Engineer: The target is the sulfurtransferase-like selenium metabolism protein YedF from Planctomycetota: MAGQDASGGRSSPSIRDEAIVLSKKGMGFGPEDLCQTLLDKFLSITAEDEHVPKYLLLYSDGVKLALQGSPVSRLLRTLIDRGSKVLLCSTCLDYFQLKEKPLTGTPSCMSDIMNAMHEVAKVIYL

The starting design is a 90-residue minibinder: GGGGEVEEVDTFEDLKAWAREMIDNKDLSNAQMFREVILSDVESHIRVWISRMDDKSEEEREEAIKEMRAFYEEIERRVEELEKEAAAAQ

Backbone model:
């Protein structure tokens, strides 16, 4: 195994004291295909980093990212498996009629989402 | 084992296998979700899939786009038929 064999070294990730807010299906504002591509790149890099965020907070259109058919759903699962908590706005899930569908993450009330925002040292809005 | 366990999609091939199983099992709940959320955003999702193919030639990516569009169109028809069959049975 060459150097610091990454295959064995990633079993105990560190948690960053931060929350990443996913309020849209993409990162930034502009053409939807570009913004969704940017989000995919952001999450891919995040999921491969030595450290993972403590929270990912999904609300509004962002809750759609958690559906099984979403291109990024496995990335969210990977982050959960590495210790991140993915919180899904229950009000938003109800609005889109997604509450009983297969989702990656935990349906949460707005007060829990706000508590996560206040808990961490840094909140990152995409 | 045999079925029903939900797996997160990682690759386009995973999506194809999942969607075909959904149709074969007549899984109306997942079919409705697929139509409402995935099929409403096909072109953006194709761009995400293609953005992961940086190691392929332009020609290979163009062929993949055609295949992906054909698949999404096929599944859209099958989901609509499944929903119509379910409505007629009620």
């Amino acid at each position: 195994m060459a150097g610091q064999d990454a295959s064995g070294g990633r079993s105990s990730p560190s948690i960053r004291d931060e929350a990443i807010v996913l309020s849209k299906k993409g990162m930034g504002f502009g053409p939807e295909d570009l913004c969704q591509t940017l989000l995919d790149k952001f999450l891919s890099i995040t999921a491969e980093d030595e450290h993972v965020p403590k929270y990912l907070l999904l609300y509004s259109d962002g809750v759609k990212l958690a559906l099984q058919g979403s291109p990024v759903s496995r990335l969210l699962r990977t982050l959960i498996d590495r210790g991140s908590k993915v919180l899904l706005c229950s009000t938003c899930l109800d609005y889109f009629q997604l509450k009983e569908k297969p989702l990656t993450g935990t349906p949460s009330c707005m007060s829990d989402i706000m508590n996560a925002m206040h808990e961490v040292a840094k909140v990152i809005y995409l | 084992g045999g079925g029903g366990e939900v797996e997160e999609v990682d690759t386009f091939e995973d999506l194809k296998a999942w969607a075909r199983e959904m149709i074969d099992n007549k899984d109306l709940s997942n079919a409705q979700m697929f139509r409402e959320v995935i099929l409403s955003d096909v072109e953006s999702h194709i761009r995400v899939w293609i953005s992961r193919m940086d190691d392929k030639s332009e020609e290979e990516r163009e062929e993949a786009i055609k295949e992906m569009r054909a698949f999404y169109e096929e599944i859209e028809r099958r989901v609509e038929e499944l929903e119509k069959e379910a409505a007629a049975a009620q």

Where do they meet?

Analyst: The binder's opening loop runs past target Q68, R74 and R77. Its second helix lies against target K64, L67 and K101, and its third against target D33, Q36, D40 and P71. Structures and outcomes alike are computed rather than measured, with each substitution's effect inferred from a predicted interface.

Engineer: Binder V37, in the second helix, rests on target K64 and L67. Does V to Y at position 37 improve predicted affinity?

Analyst: Yes, greatly, and this becomes the running best. Tyrosine keeps both contacts, reaches target F96 and L98, and hydrogen-bonds to the F96 backbone. The ring probably covers a hydrophobic patch beyond valine's reach.

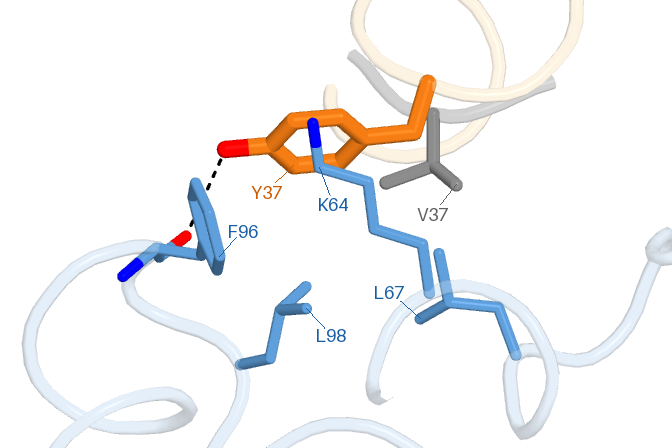
V to Y at position 37 beside target K64, L67, F96 and L98, with the old side chain gray, the new orange and the target blue. Only one of the repeated predictions is pictured each time, with dashes for its possible hydrogen bonds; only those that persist from model to model count as bonds in the text.

Engineer: Binder V9, in the opening loop, makes backbone hydrogen bonds to target S73 and R74. Does V to T at position 9 retain, exceed or fall short of the running best's predicted binding?

Analyst: It retains it, and is not adopted. Threonine has no consistent contact and binder E8 loses packing, so those interactions seem dispensable here.

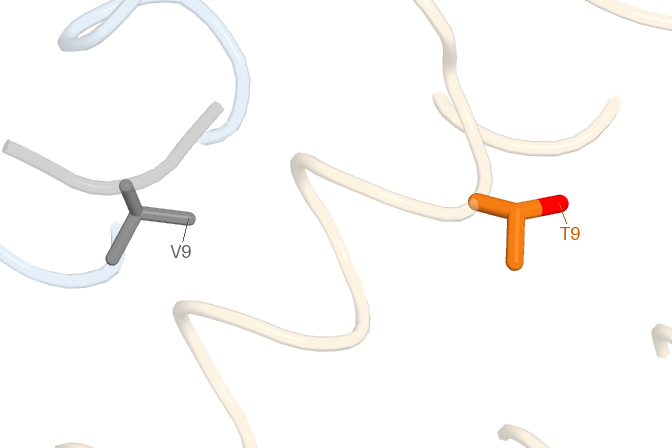
V to T at position 9, with the old binder laid onto the new pose.

Engineer: Binder Y37 touches target K64, L67, F96 and L98. Is predicted binding lower or higher after Y to W at position 37?

Analyst: Much lower, so tyrosine stays. The complex can no longer be modelled with confidence. Tryptophan's double ring may be too bulky for the patch.

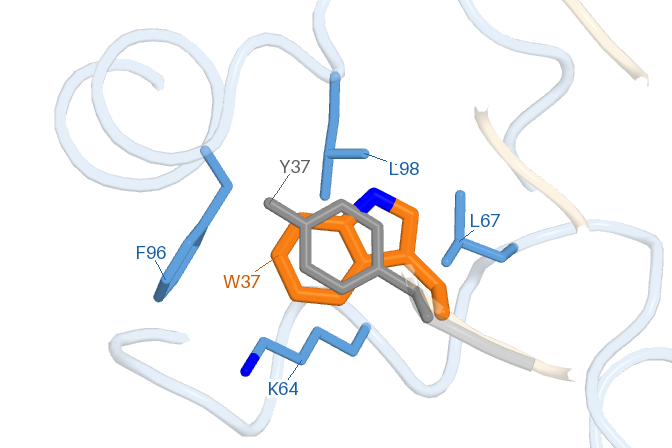
Y to W at position 37, with target K64, L67, F96 and L98.

Engineer: Binder V48, in the third helix, sits against target Q36, D40 and P71. Weaker or stronger in prediction: Y to H at position 37, on that same patch, with V to I at position 48?

Analyst: Neither, so the running best stands. Histidine touches only target L67 and F96, while isoleucine keeps valine's partners. A smaller ring appears sufficient.

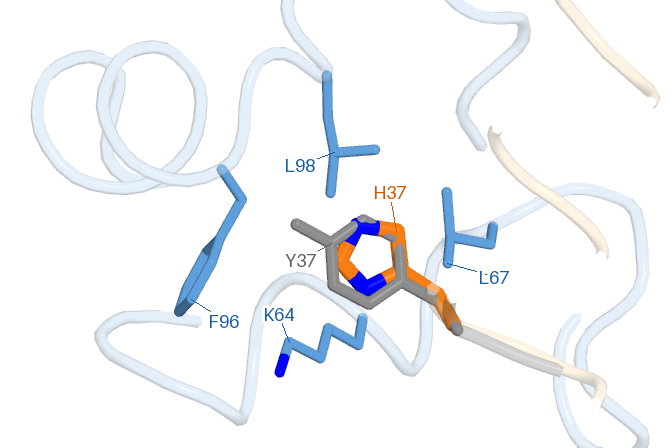
Y to H at position 37, with target K64, L67, F96 and L98.

Engineer: Binder V42, in the third helix, has no regular target contact. Does pairing Y to H at position 37 with V to G at position 42 improve predicted affinity?

Analyst: Yes, and both carry forward. Histidine touches target K64, L67 and F96, and binder D41 gains packing on target K25. Glycine makes no contact but might let the neighboring loop settle differently, though neither substitution is tested alone.

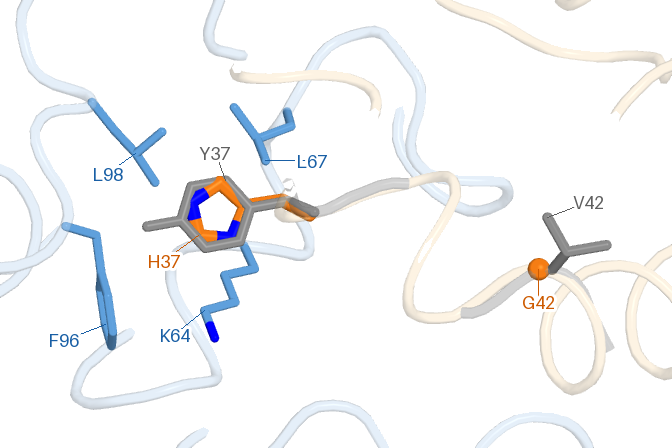
Y to H at position 37 and V to G at position 42, with target K64, L67, F96 and L98.

Engineer: Binder E8 touches target S73 and R74 and forms a salt bridge with R77; binder D10 touches R74. How does E to D at position 8 with D to M at position 10 compare?

Analyst: It falls short in predicted binding and is dropped. Aspartate only grazes target R74 and T78, while methionine still meets R74. The shorter acid may not reach R77, but either substitution could be responsible.

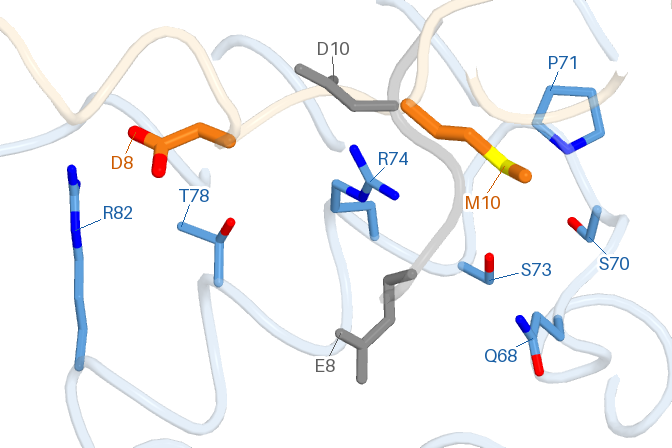
E to D at position 8 and D to M at position 10, old binder laid onto the new pose, with target residues including S73, R74 and T78.

Engineer: Binder V48 still contacts target Q36, D40 and P71. Is predicted binding lower or higher after V to Y at position 48?

Analyst: Far lower, with no reliable binding arrangement, so valine stays. A large, rigid ring probably cannot fit between these helices.

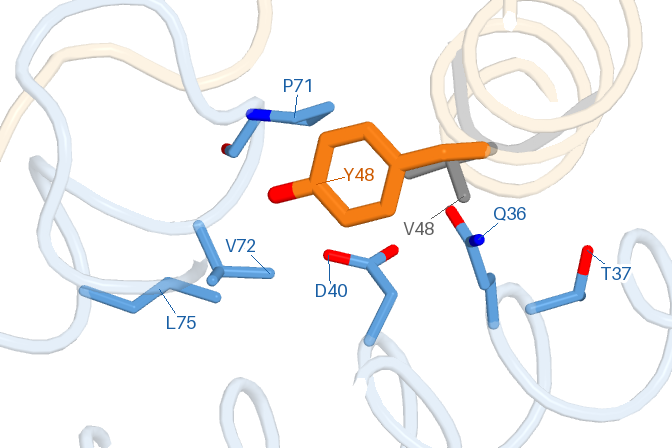
V to Y at position 48, laid onto the earlier pose, with target residues including Q36, D40 and P71.

Engineer: Binder V6 grazes target Q68, while V9 touches Q68 and makes backbone hydrogen bonds to it, S73 and R74. Weaker or stronger: V to T at position 6 with V to Y at position 9?

Analyst: Weaker in prediction, and discarded. Threonine brushes target R77; tyrosine keeps only the Q68 packing. Its bulk may displace the loop, though the pair is not separated.

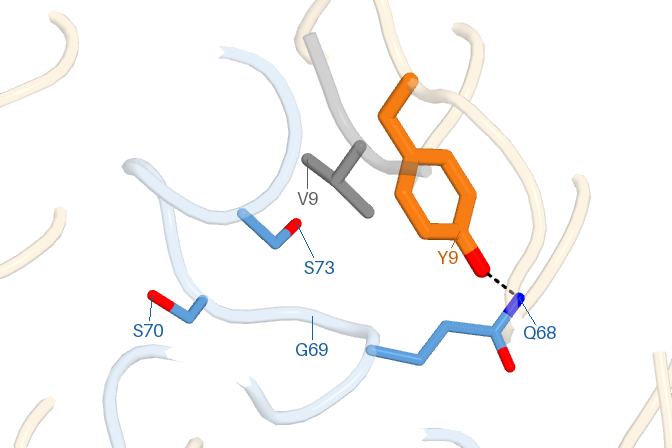
V to Y at position 9, with target Q68, G69, S70 and S73.

Engineer: Binder E7 makes a backbone hydrogen bond to target Q68. Does E to T at position 7 improve predicted affinity?

Analyst: No, it is steady, and glutamate stays. Threonine keeps the bond, which presumably needs no particular side chain.

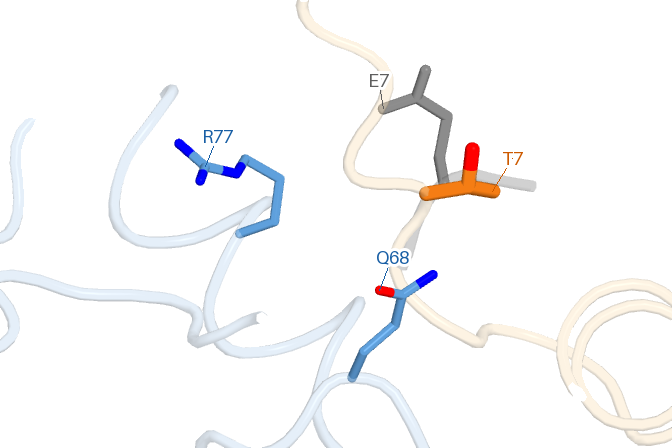
E to T at position 7, with target Q68 and R77.

Engineer: Binder L15, in the first helix, leans on target G69. Does L to W at position 15 retain, exceed or fall short of the running best?

Analyst: Predicted binding falls short, so leucine stays. Tryptophan adds a hydrogen bond to the G69 backbone, but binder E7 and E8 lose contacts. The ring may crowd the opening loop.

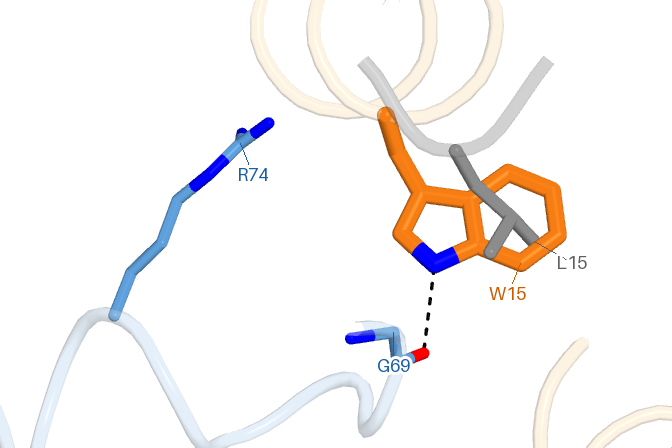
L to W at position 15, with target G69 and R74.

Engineer: Binder S40, in a loop, has no steady contact. Binder R52, in the third helix, forms a salt bridge with target D40 and hydrogen-bonds to the P71 backbone. Is predicted binding lower or higher after S to P at position 40 with R to T at position 52?

Analyst: Higher, and this is the new running best. Proline makes no contact and threonine only skims target D40 and R74, but binder W49 gains R74 and binder N30 gains P102. Proline may stiffen the loop, or removing arginine may ease repulsion from R74; the credit cannot be divided.

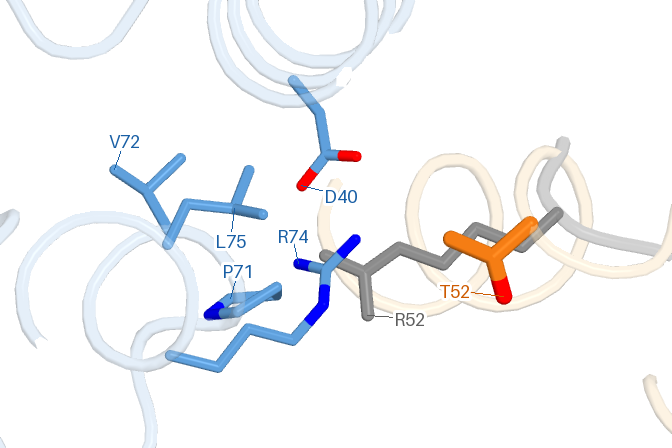
R to T at position 52, with target residues including D40, P71 and R74.

Engineer: Binder E7 bonds to target Q68, and E8 pairs with target R77. Weaker or stronger: E to D at position 7 with E to Q at position 8?

Analyst: Neither, in prediction, so neither is kept. The backbone bond survives, and glutamine rests on R77 without a salt bridge. Reach may matter more than charge here.

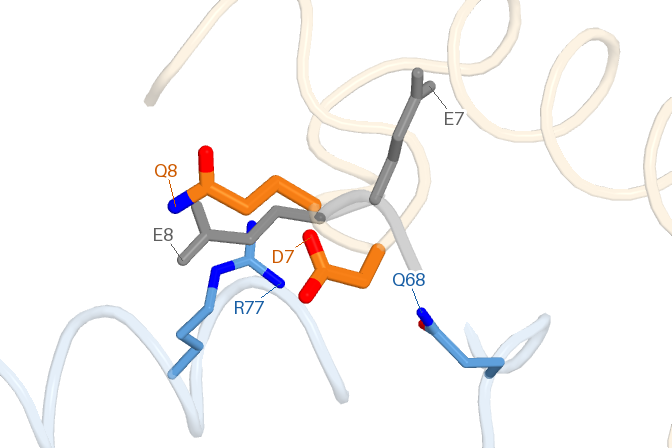
E to D at position 7 and E to Q at position 8, with target Q68 and R77.

Engineer: Does V to I at position 48 alone, facing target Q36, D40 and P71, improve predicted affinity?

Analyst: No, it holds level, and valine stays. Isoleucine meets the same three residues, suggesting room for an extra carbon but no reward.

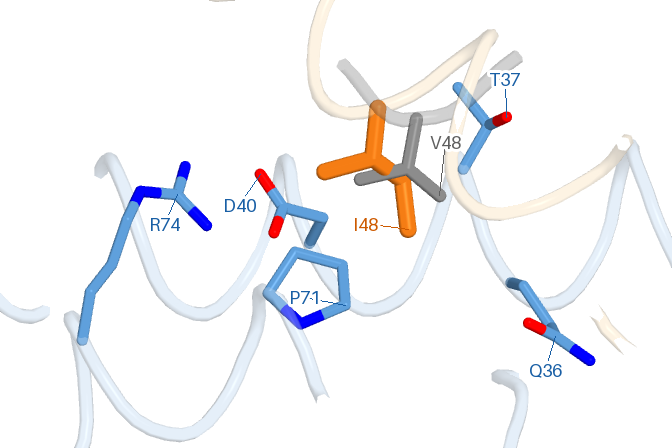
V to I at position 48, with target residues including Q36, D40 and P71.

Engineer: Binder D55 lies in a loop without lasting target contact. How does D to G at position 55 compare with the running best?

Analyst: It retains the predicted binding and is not adopted. Glycine makes no contact either, and binder W49 loses target R74 at no evident cost.

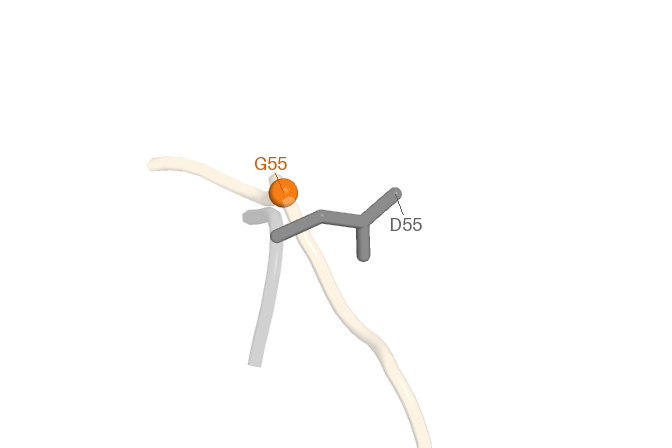
D to G at position 55, with no target residue close enough to draw.

Engineer: Binder E7 bonds to target Q68; binder R47, in the third helix, forms a salt bridge with target D33. Is predicted binding lower or higher after E to S at position 7 with R to E at position 47?

Analyst: Essentially the same, so the running best stands. Serine keeps the backbone bond, and glutamate touches D33 despite their like charges. That salt bridge apparently contributes little.

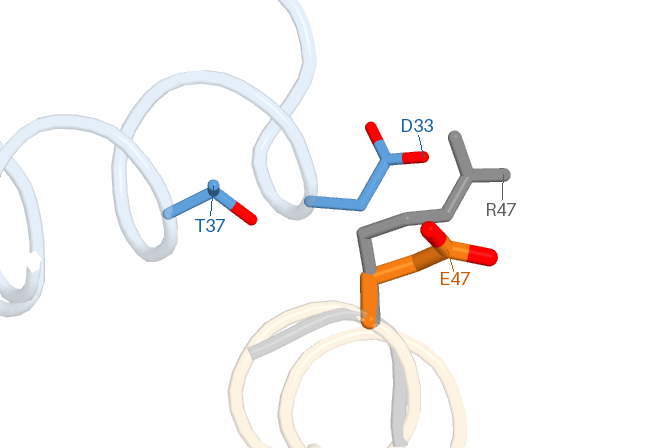
R to E at position 47, with target D33 and T37.

Engineer: Binder H37 now touches target L67, F96 and L98, and V48 keeps its usual partners. Weaker or stronger: H to Y at position 37 with V to M at position 48?

Analyst: Neither, in prediction, and the pair is set aside. Tyrosine regains target K64 and the F96 backbone bond, while flexible methionine adds target V72. Contacts lost by binder N30 and S44 may offset these gains.

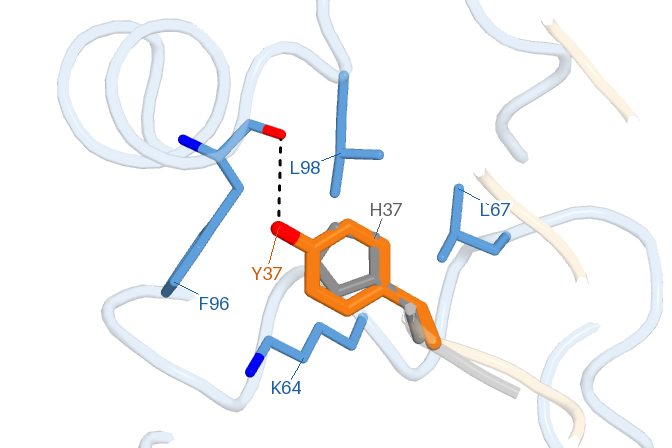
H to Y at position 37, with target K64, L67, F96 and L98.

Engineer: Binder D10 just reaches target R74, and T52 skims D40 and R74. Does D to E at position 10 with T to Q at position 52 improve predicted affinity?

Analyst: No, it drops, and both are rejected. Glutamate rests on R74, and glutamine hydrogen-bonds to target D40 and the P71 backbone. Binder W49 loses R74, but that was harmless in other variants, so the contacts leave this result unexplained.

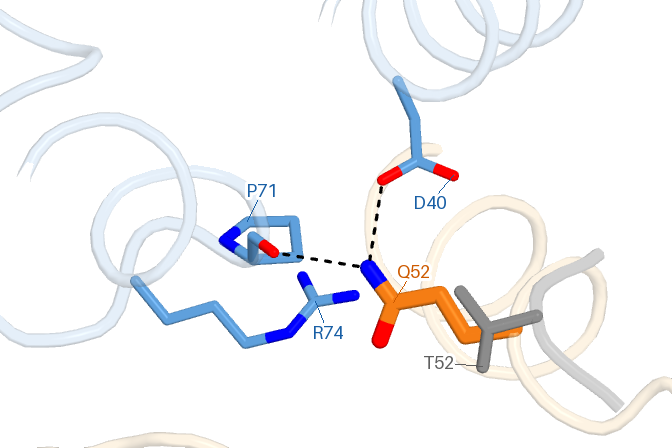
T to Q at position 52, with target D40, P71 and R74.

Engineer: Which design is best overall?

Analyst: The one carrying H37, P40, G42 and T52, predicted to bind far better than the start: GGGGEVEEVDTFEDLKAWAREMIDNKDLSNAQMFREHILPDGESHIRVWISTMDDKSEEEREEAIKEMRAFYEEIERRVEELEKEAAAAQ

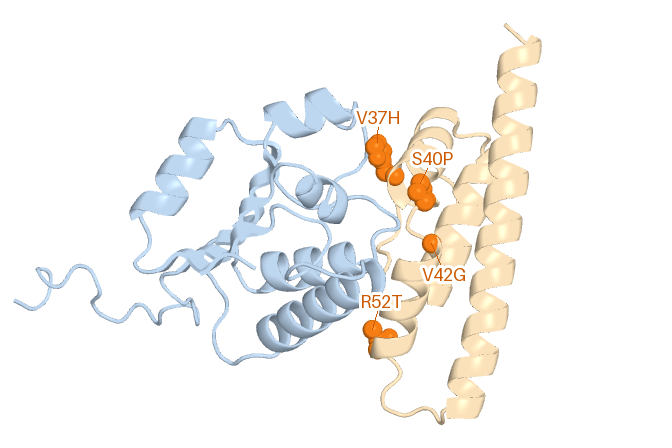
The final complex, target pale blue and binder pale orange, with side chains that differ from the start as orange spheres.

Engineer: What does this target want from a binder?

Analyst: The predictions favor a single aromatic ring, tyrosine or histidine, at binder position 37 against target L67, F96 and L98, and a modest hydrophobic side chain at 48 against target Q36, D40 and P71. Binder M33, I38 and W49 supply further packing, though they are never varied. Proline at 40 with threonine at 52, and glycine at 42 with histidine at 37, are favored as pairs.

Position 7 tolerates several side chains, 8 seems to prefer glutamate or glutamine, and the charge at 47 matters little. The predictions disfavor tryptophan at 15 or 37, tyrosine at 48 and possibly at 9. Extra hydrogen bonds alone do not ensure better predicted binding.